Substitutions in a minibinder against UPF0235 protein ENN85_05620

The target is UPF0235 protein ENN85_05620 from Methanomicrobiales.

Target sequence: MFAQAIQEDETGAIISLDVSPGARKDRFPAGYNEWRKSISCQIRAPPVEGKANKAIQAAVASALGVPKADVAIISGATSSQKRVRIEMMTKDEVIARLSPAFAPGHAP

Starting binder sequence: SAEEEAYRREALREAAQNLRQDVEEMLALHGEEMAKVGLELGNLLKSAIDAGASEKEALAILDSYRSILEKKGLEPQANIIRNMIRQLYDAYD

In silico complex, binder last:
């Protein structure tokens, strides 16, 4: 269940991501990786850290309807397994905003 | 463009190697025989990638893991791998 990818701390929600750089489309959420308990994130940007990280921040911010500045990559800077913090948002709010993409009959 | 296709191929190769590592870890949880199967297929995949295997060839080897798990009755594990392979196809094909 995708909610297992979401935690929170004092400043906001934390999302565990499984990132696919160089993809044909930007897509977040793009599915759930049950083994790594991470939500898939597809970005067109090449697997170059600066470009990839900017694309991730944009895709996550767009999906959640928050400013890009509120999305910070907090771990995994050089890895496909990344964690992002969403400022001033609870775990339950993130779950609610992402749930439509995981509804039965939808392919994230 | 040729440049985009080049880095997409490299991204797929990296993703396939990450998936290989996940599957080896998953199989190791199911006993020594399954751990050996995981290592053998992982070595095959690594050798194929090092030899210049196409994206399609690499994904076919990964699908062998799924097929073996299904034949062994490990359906939950096979479904996880099936979903991972599908996501790679969606991202890169």
């Amino acid at each position: 269940m995708f909610a297992q990818a979401i935690q929170e701390d004092e400043t906001g929600a934390i999302i565990s991501l499984d990132v696919s750089p160089g993809a044909r489309k930007d897509r977040f959420p793009a599915g759930y990786n049950e083994w790594r308990k991470s939500i898939s994130c597809q970005i067109r940007a090449p697997p170059v850290e600066g470009k990839a990280n900017k694309a991730i921040q944009a895709a996550v911010a767009s999906a959640l309807g928050v400013p890009k500045a509120d999305v910070a990559i907090i771990s995994g800077a050089t890895s496909s397994q990344k964690r992002v913090r969403i400022e001033m948002m609870t775990k339950d709010e993130v779950i609610a905003r992402l749930s439509p993409a995981f509804a039965p009959g939808h392919a994230p | 463009s040729a440049e985009e296709e080049a880095y997409r191929r490299e991204a797929l190769r990296e993703a396939a190697q990450n998936l290989r590592q996940d599957v080896e870890e998953m199989l190791a949880l199911h006993g020594e025989e399954m751990a050996k199967v995981g290592l053998e297929l992982g070595n095959l995949l690594k050798s194929a990638i090092d030899a210049g295997a196409s994206e399609k060839e690499a994904l076919a080897i990964l699908d062998s893991y799924r097929s073996i798990l299904e034949k062994k009755g490990l359906e939950p594990q096979a479904n996880i791998i099936r979903n991972m392979i599908r996501q790679l196809y969606d991202a890169y094909d």

All structures and effects on binding described here are computed predictions, and none comes from an experiment.

Trial 1 introduces E14M and A15K into binder helix 1, where neither Glu14 nor Ala15 has a steady target contact. Predicted affinity falls sharply, and the starting design remains the parent sequence. The variant cannot be placed reliably on the target, a result the original contacts do not explain.

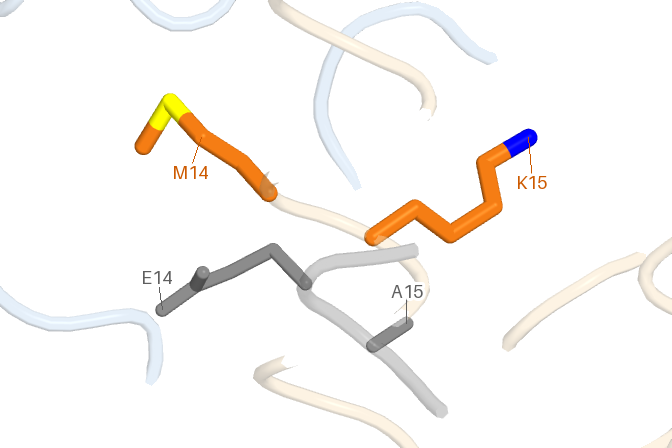
A15K and E14M are overlaid on the parent pose, with old side chains gray and new ones orange; target residues, blue in close-ups, are too distant to appear. The close-ups each come from a single predicted structure, whose polar contacts are dashed; only those that persist from model to model count as bonds in the text.

Trial 2 combines E5D and M26V in helix 1. Glu5 forms a salt bridge with target Arg24, and Met26 rests against target Trp35. The modelled interaction gets much weaker. Val26 still meets Trp35, but Asp5 loses the bridge, perhaps through its shorter reach, and binder Tyr7 and Tyr92 lose hydrogen bonds to the target.

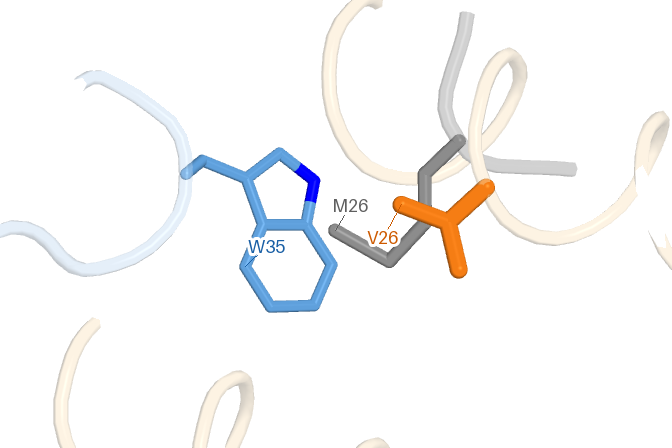
M26V is shown with target Trp35.

In trial 3, D22W replaces a helix 1 aspartate that lies against target Trp35 and pairs with Arg36. D90Q replaces a helix 4 aspartate that pairs with target Arg27 and hydrogen-bonds to Gln42. The modelled interface deteriorates severely, leaving no dependable pose. Each substitution removes an arginine's acidic partner, so either could be responsible.

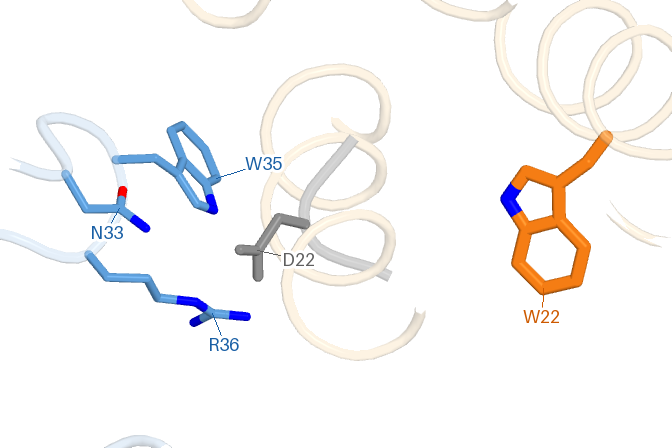
D22W is overlaid on the parent pose beside target Asn33, Trp35 and Arg36.

Trial 4 makes A11G and A15K in helix 1, where Ala11 grazes target Pro21 and Ala15 has no steady partner. Predicted affinity rises, and this variant becomes the parent sequence. Lys15 forms a salt bridge with target Asp18 and both touches and hydrogen-bonds to target Ser20. Gly11 makes only faint contact, while binder Glu10 gains target Pro47 and binder Tyr7 loses some contacts. The new charge pair plausibly helps, although A15K was also present in trial 1, so its value seems to depend on its neighbours.

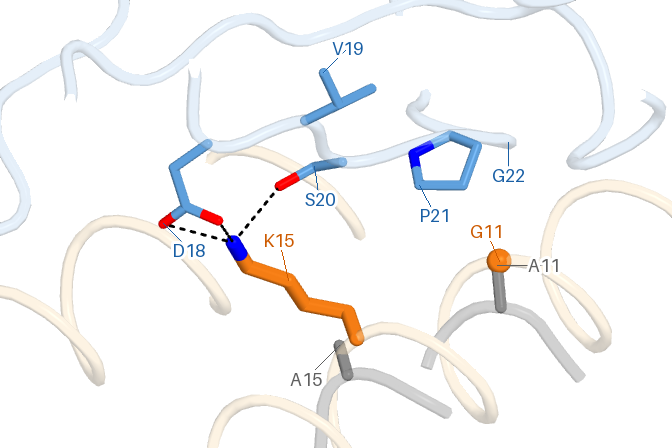
A15K and A11G are shown with target Asp18 through Gly22.

Trial 5 pairs N18D in helix 1 with M84Q in helix 4. Binder Asn18 hydrogen-bonds to target Ser80, while Met84 only brushes target Asn33 and Trp35. The modelled interaction gets stronger, and both substitutions are carried forward. Binder Asp18 keeps the Ser80 bond, and Gln84 hydrogen-bonds to target Asn33 and the Tyr32 backbone. Binder Lys15 shifts its hydrogen bond from target Ser20 to the Val19 backbone. The glutamine amide probably suits this polar strand, though its contribution is not isolated.

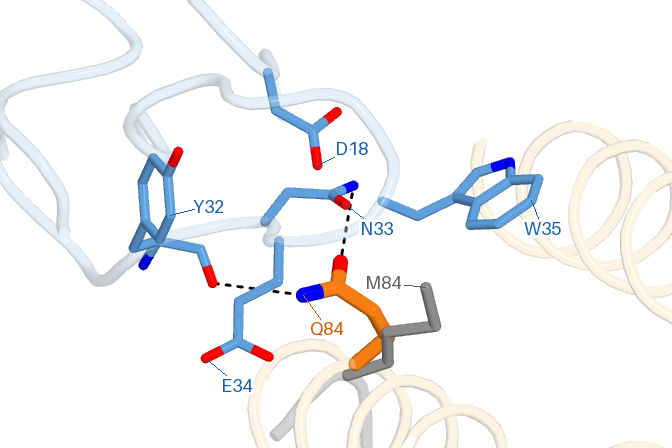
M84Q is shown with target Asp18 and Tyr32 through Trp35.

Trial 6 tests E25N and D90N. In the parent sequence, Glu25 of helix 1 scarcely reaches target Trp35, whereas Asp90 engages target Arg27 and Gln42. The pair is predicted to impair binding. Asn25 stays marginal, and Asn90 loses both the salt bridge and the hydrogen bond. Because asparagine nearly matches aspartate in size, the missing charge at position 90 is a likely cause.

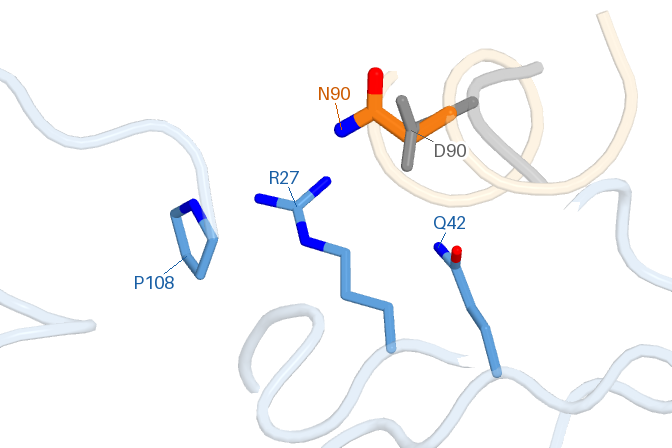
D90N is shown with target Arg27, Gln42 and Pro108.

Trial 7 applies D22G and M26P to two residues that lie against target Trp35, with Asp22 also bridging to target Arg36. Predicted affinity falls steeply, and no clear binding position emerges. Glycine removes the acidic side chain, and both new residues tend to destabilize helices, so this stretch may lose its shape as well as its contacts.

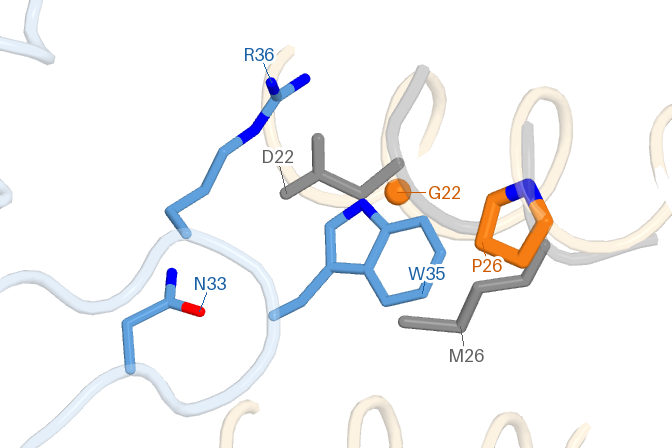
D22G and M26P are overlaid on the parent pose near target Asn33, Trp35 and Arg36.

In trial 8, D22E lengthens the partner of target Arg36, and A91R replaces a helix 4 alanine that touches target Gln42 and shares a backbone hydrogen bond with target Arg24. The modelled interaction becomes far weaker, and its geometry is uncertain. Glu22 keeps the charge but may misplace it, while Arg91 may be too large where the backbones approach closely.

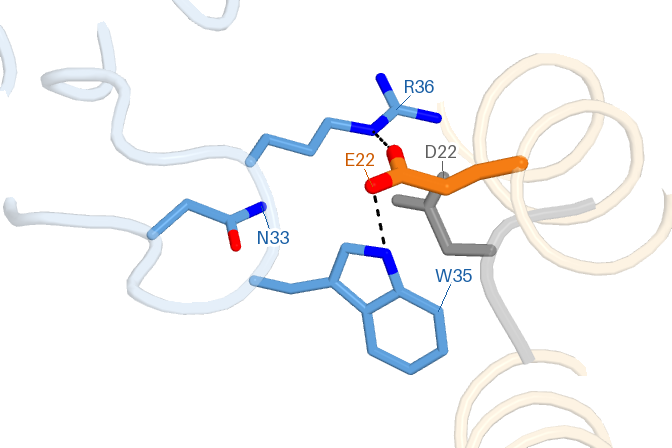
D22E is shown with target Asn33, Trp35 and Arg36.

Trial 9 makes E25D, at a glancing contact with target Trp35, and A91K, beside target Arg24 and Gln42. This combination is predicted to impair binding greatly, and the binder finds no settled position. Since Glu25 makes little contact, the likelier cause is a long, positive side chain at position 91, near the target's arginines.

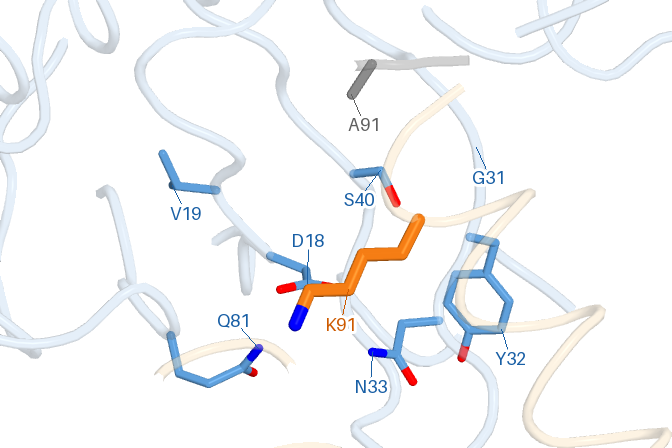
A91K is overlaid on the parent pose, with target residues including Tyr32, Asn33 and Ser40.

Trial 10 combines G11A with D93A. Gly11 lightly touches target Pro21 and Pro47, and the terminal Asp93 hydrogen-bonds through its backbone to target Arg24. Predicted affinity is essentially unchanged, and the parent sequence is retained. Ala11 settles against Pro21, while Ala93 loses the hydrogen bond. Small gains and losses may cancel, and glycine does not appear essential at position 11.

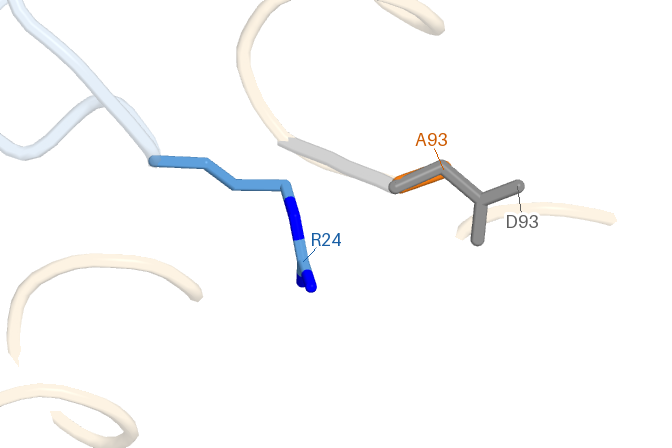
D93A is shown with target Arg24.

Trial 11 introduces E14Q and Q84K. Glu14 skims target Pro21 and Pro47, and Gln84 hydrogen-bonds to target Tyr32 and Asn33. The modelled interface deteriorates markedly, and new contacts cannot be assigned with confidence. Lysine adds a charge and, unlike glutamine, cannot accept a hydrogen bond with its side chain, which may make it a poor match here.

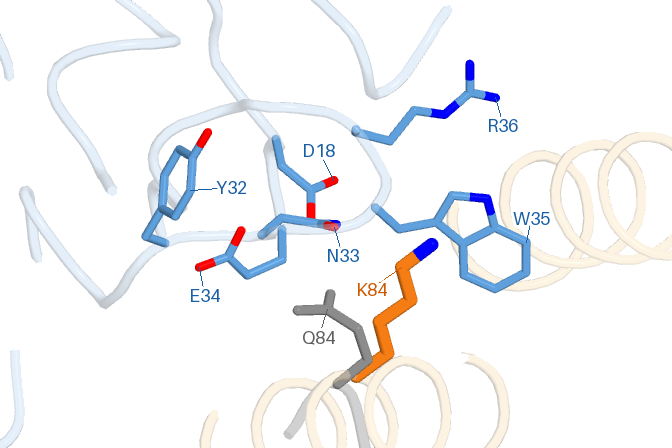
Q84K is shown with target Asp18 and Tyr32 through Arg36.

Trial 12 places D90Q and Y92D at the end of helix 4. Asp90 pairs with target Arg27, while Tyr92 covers target Ser20, Gly22 and Ala23 and hydrogen-bonds to the Pro21 backbone. A large fall in predicted affinity follows, with no trustworthy pose. The loss of the charge pair and of a ring suited to lying over small residues could both contribute.

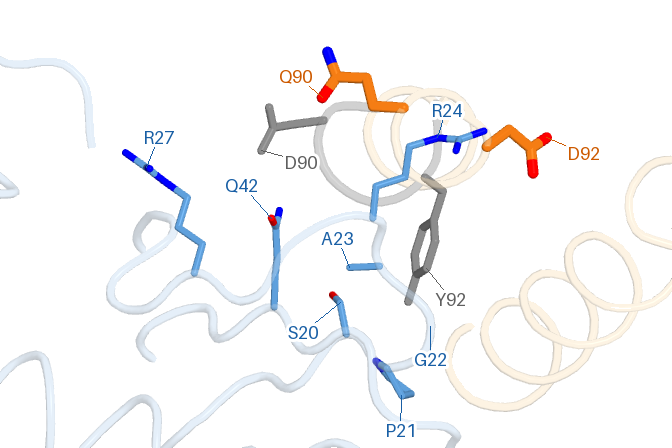
Y92D and D90Q are shown with target Ser20 through Arg24, Arg27 and Gln42.

Trial 13 tests Q87L and A91W in helix 4. Gln87 hydrogen-bonds to target Ser40 and the Tyr32 backbone, and Ala91 sits against target Gln42. The modelled interaction gets much weaker and lacks a defined arrangement. Leucine cannot make the amide's hydrogen bonds, and tryptophan probably overfills the space available to alanine.

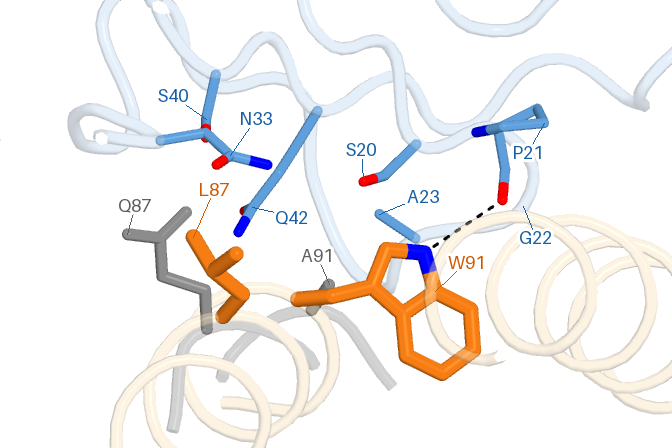
A91W and Q87L are shown with target Ser20 through Ala23, Asn33, Ser40 and Gln42.

In trial 14, E10A and E14Q neutralize two helix 1 glutamates, the first resting on target Pro47 and the second grazing target Pro21 and Pro47. Predicted affinity stays about level, and neither substitution is kept. Ala10 still meets Pro47, and Gln14 remains peripheral. Neither charge seems necessary, which points to Q84K as the main cause of the loss in trial 11.

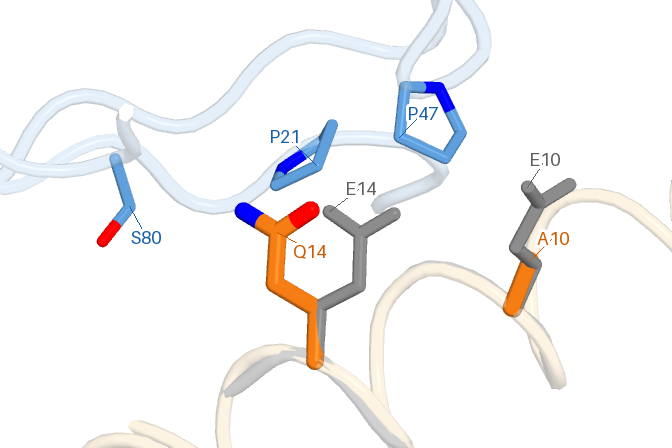
E14Q and E10A are shown with target Pro21, Pro47 and Ser80.

Trial 15 makes R8K and Q87R. Arg8 of helix 1 lies against target Arg24 despite their like charges, and Gln87 bonds to target Tyr32 and Ser40. The pair is predicted to impair binding severely, leaving the binder's placement unresolved. As in trial 13, losing the amide at position 87 may matter, although R8K could share responsibility.

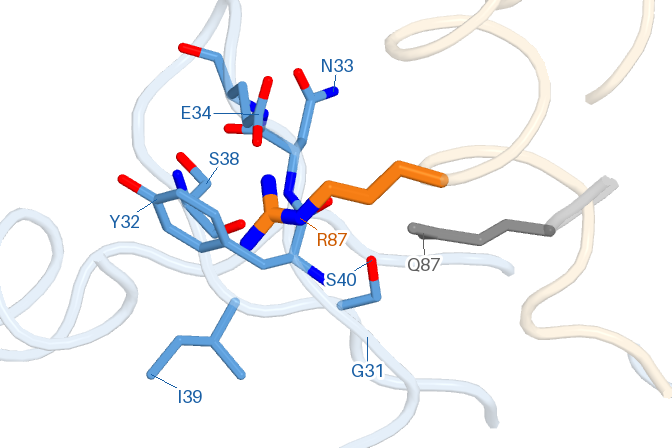
Q87R is overlaid on the parent pose, with target residues including Tyr32, Asn33 and Ser40.

Trial 16 combines D18N and Q84L. Binder Asp18 hydrogen-bonds to target Ser80, and Gln84 to target Tyr32 and Asn33. Predicted affinity falls far below that of the parent sequence, and no reliable complex forms. Asparagine was tolerated at position 18 earlier, so leucine is the likelier cause. Methionine was also tolerated at 84, suggesting that leucine's branched shape matters besides the lost hydrogen bonds.

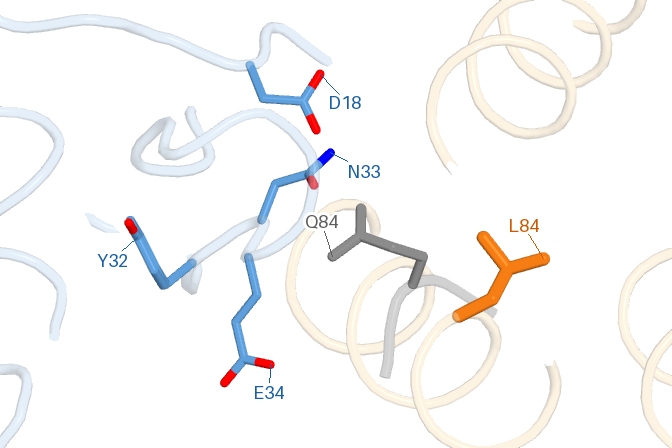
Q84L is overlaid on the parent pose beside target Asp18, Tyr32, Asn33 and Glu34.

Trial 17 pairs K15L with Q84L. Lys15 engages target Asp18, Val19 and Ser20, while Gln84 bonds to target Tyr32 and Asn33. The modelled interface deteriorates drastically and yields no credible pose. Two nonpolar side chains presumably leave the polar groups on these strands without partners.

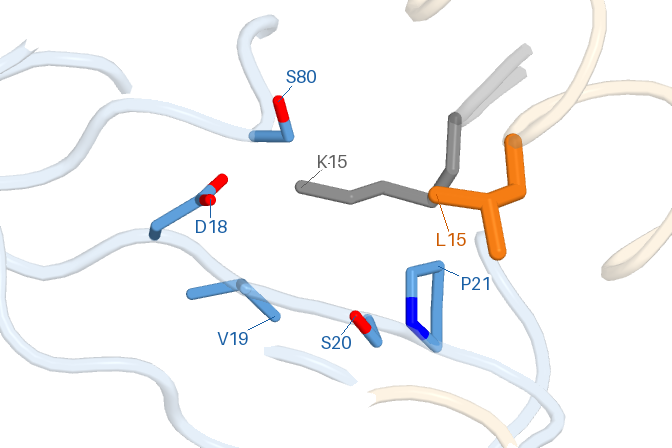
K15L is overlaid on the parent pose near target Asp18 through Pro21 and Ser80.

Trial 18 introduces E14M and R82A. Glu14 only brushes target Pro21 and Pro47, and Arg82 of helix 4 has no lasting target contact. The modelled interface improves, and the variant becomes the parent sequence. Met14 nestles against both prolines, binder Asp18 gains contact with target Arg36, and Ala82 remains without a partner. A flexible nonpolar chain plausibly suits the proline rings, though R82A may act indirectly. Met14 and Lys15, which fared poorly together in trial 1, are thus accommodated in this altered background.

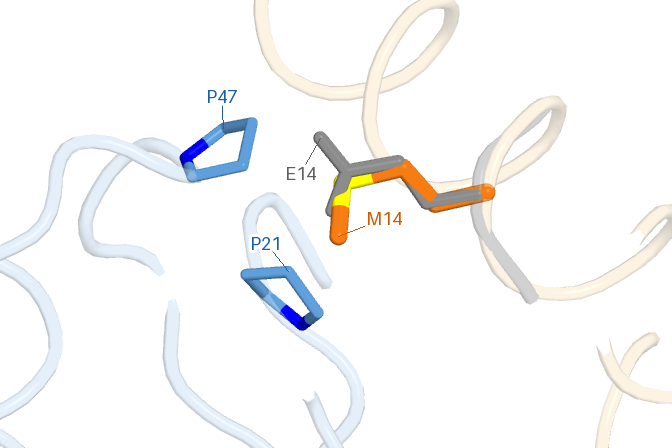
E14M is shown with target Pro21 and Pro47.

Trial 19 tests K15E and A91L, at the salt bridge to target Asp18 and the close approach to target Arg24 and Gln42. Predicted affinity falls sharply, and the binder has no well-defined position. Glu15 would probably repel target Asp18, and leucine, like the other large residues tried at 91, may not fit.

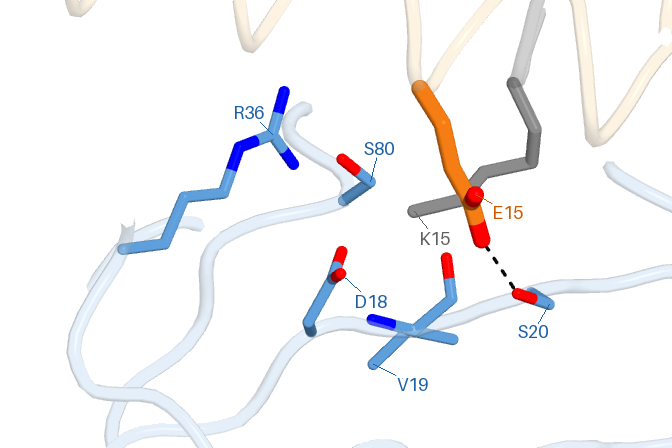
K15E is shown with target Asp18, Val19, Ser20, Arg36 and Ser80.

The best design overall comes from trial 18. It carries A11G, E14M, A15K, N18D, R82A and M84Q, and its confidently modelled interaction is far stronger than that of the starting design.

Final binder sequence: SAEEEAYRREGLRMKAQDLRQDVEEMLALHGEEMAKVGLELGNLLKSAIDAGASEKEALAILDSYRSILEKKGLEPQANIIANQIRQLYDAYD

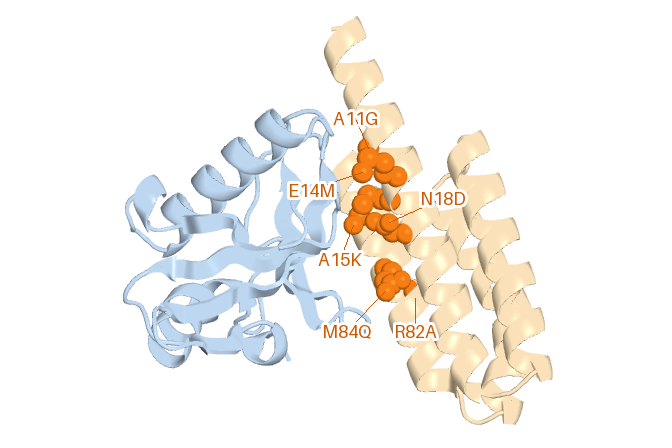
The whole final complex is shown with the target pale blue, the binder pale orange and side chains that differ from the start as orange spheres.

The predictions favor a binder that meets this target with two helices and matches its charges locally. On helix 1, they favor lysine at 15 for target Asp18, aspartate at 22 for target Arg36, a flexible nonpolar residue at 14 for target Pro21 and Pro47, and hydrophobic residues at 26 and 29 against target Trp35. On helix 4, they favor glutamines at 84 and 87 for target Tyr32, Asn33 and Ser40, aspartate at 90 for target Arg27 and Gln42, a small residue at 91, and tyrosine at 92 over target Ser20 through Ala23. Binder positions 10, 11 and 93 appear more tolerant.

The predictions disfavor bulk at binder position 91, neutral residues at 22 or 90, loss of the lysine at 15, leucine or positive residues at 84 and 87, and helix breakers facing target Trp35. Even charge-preserving changes in length at 5 and 22 call for caution. Because every trial changes two residues, each of these preferences is an inference that may depend on the surrounding sequence.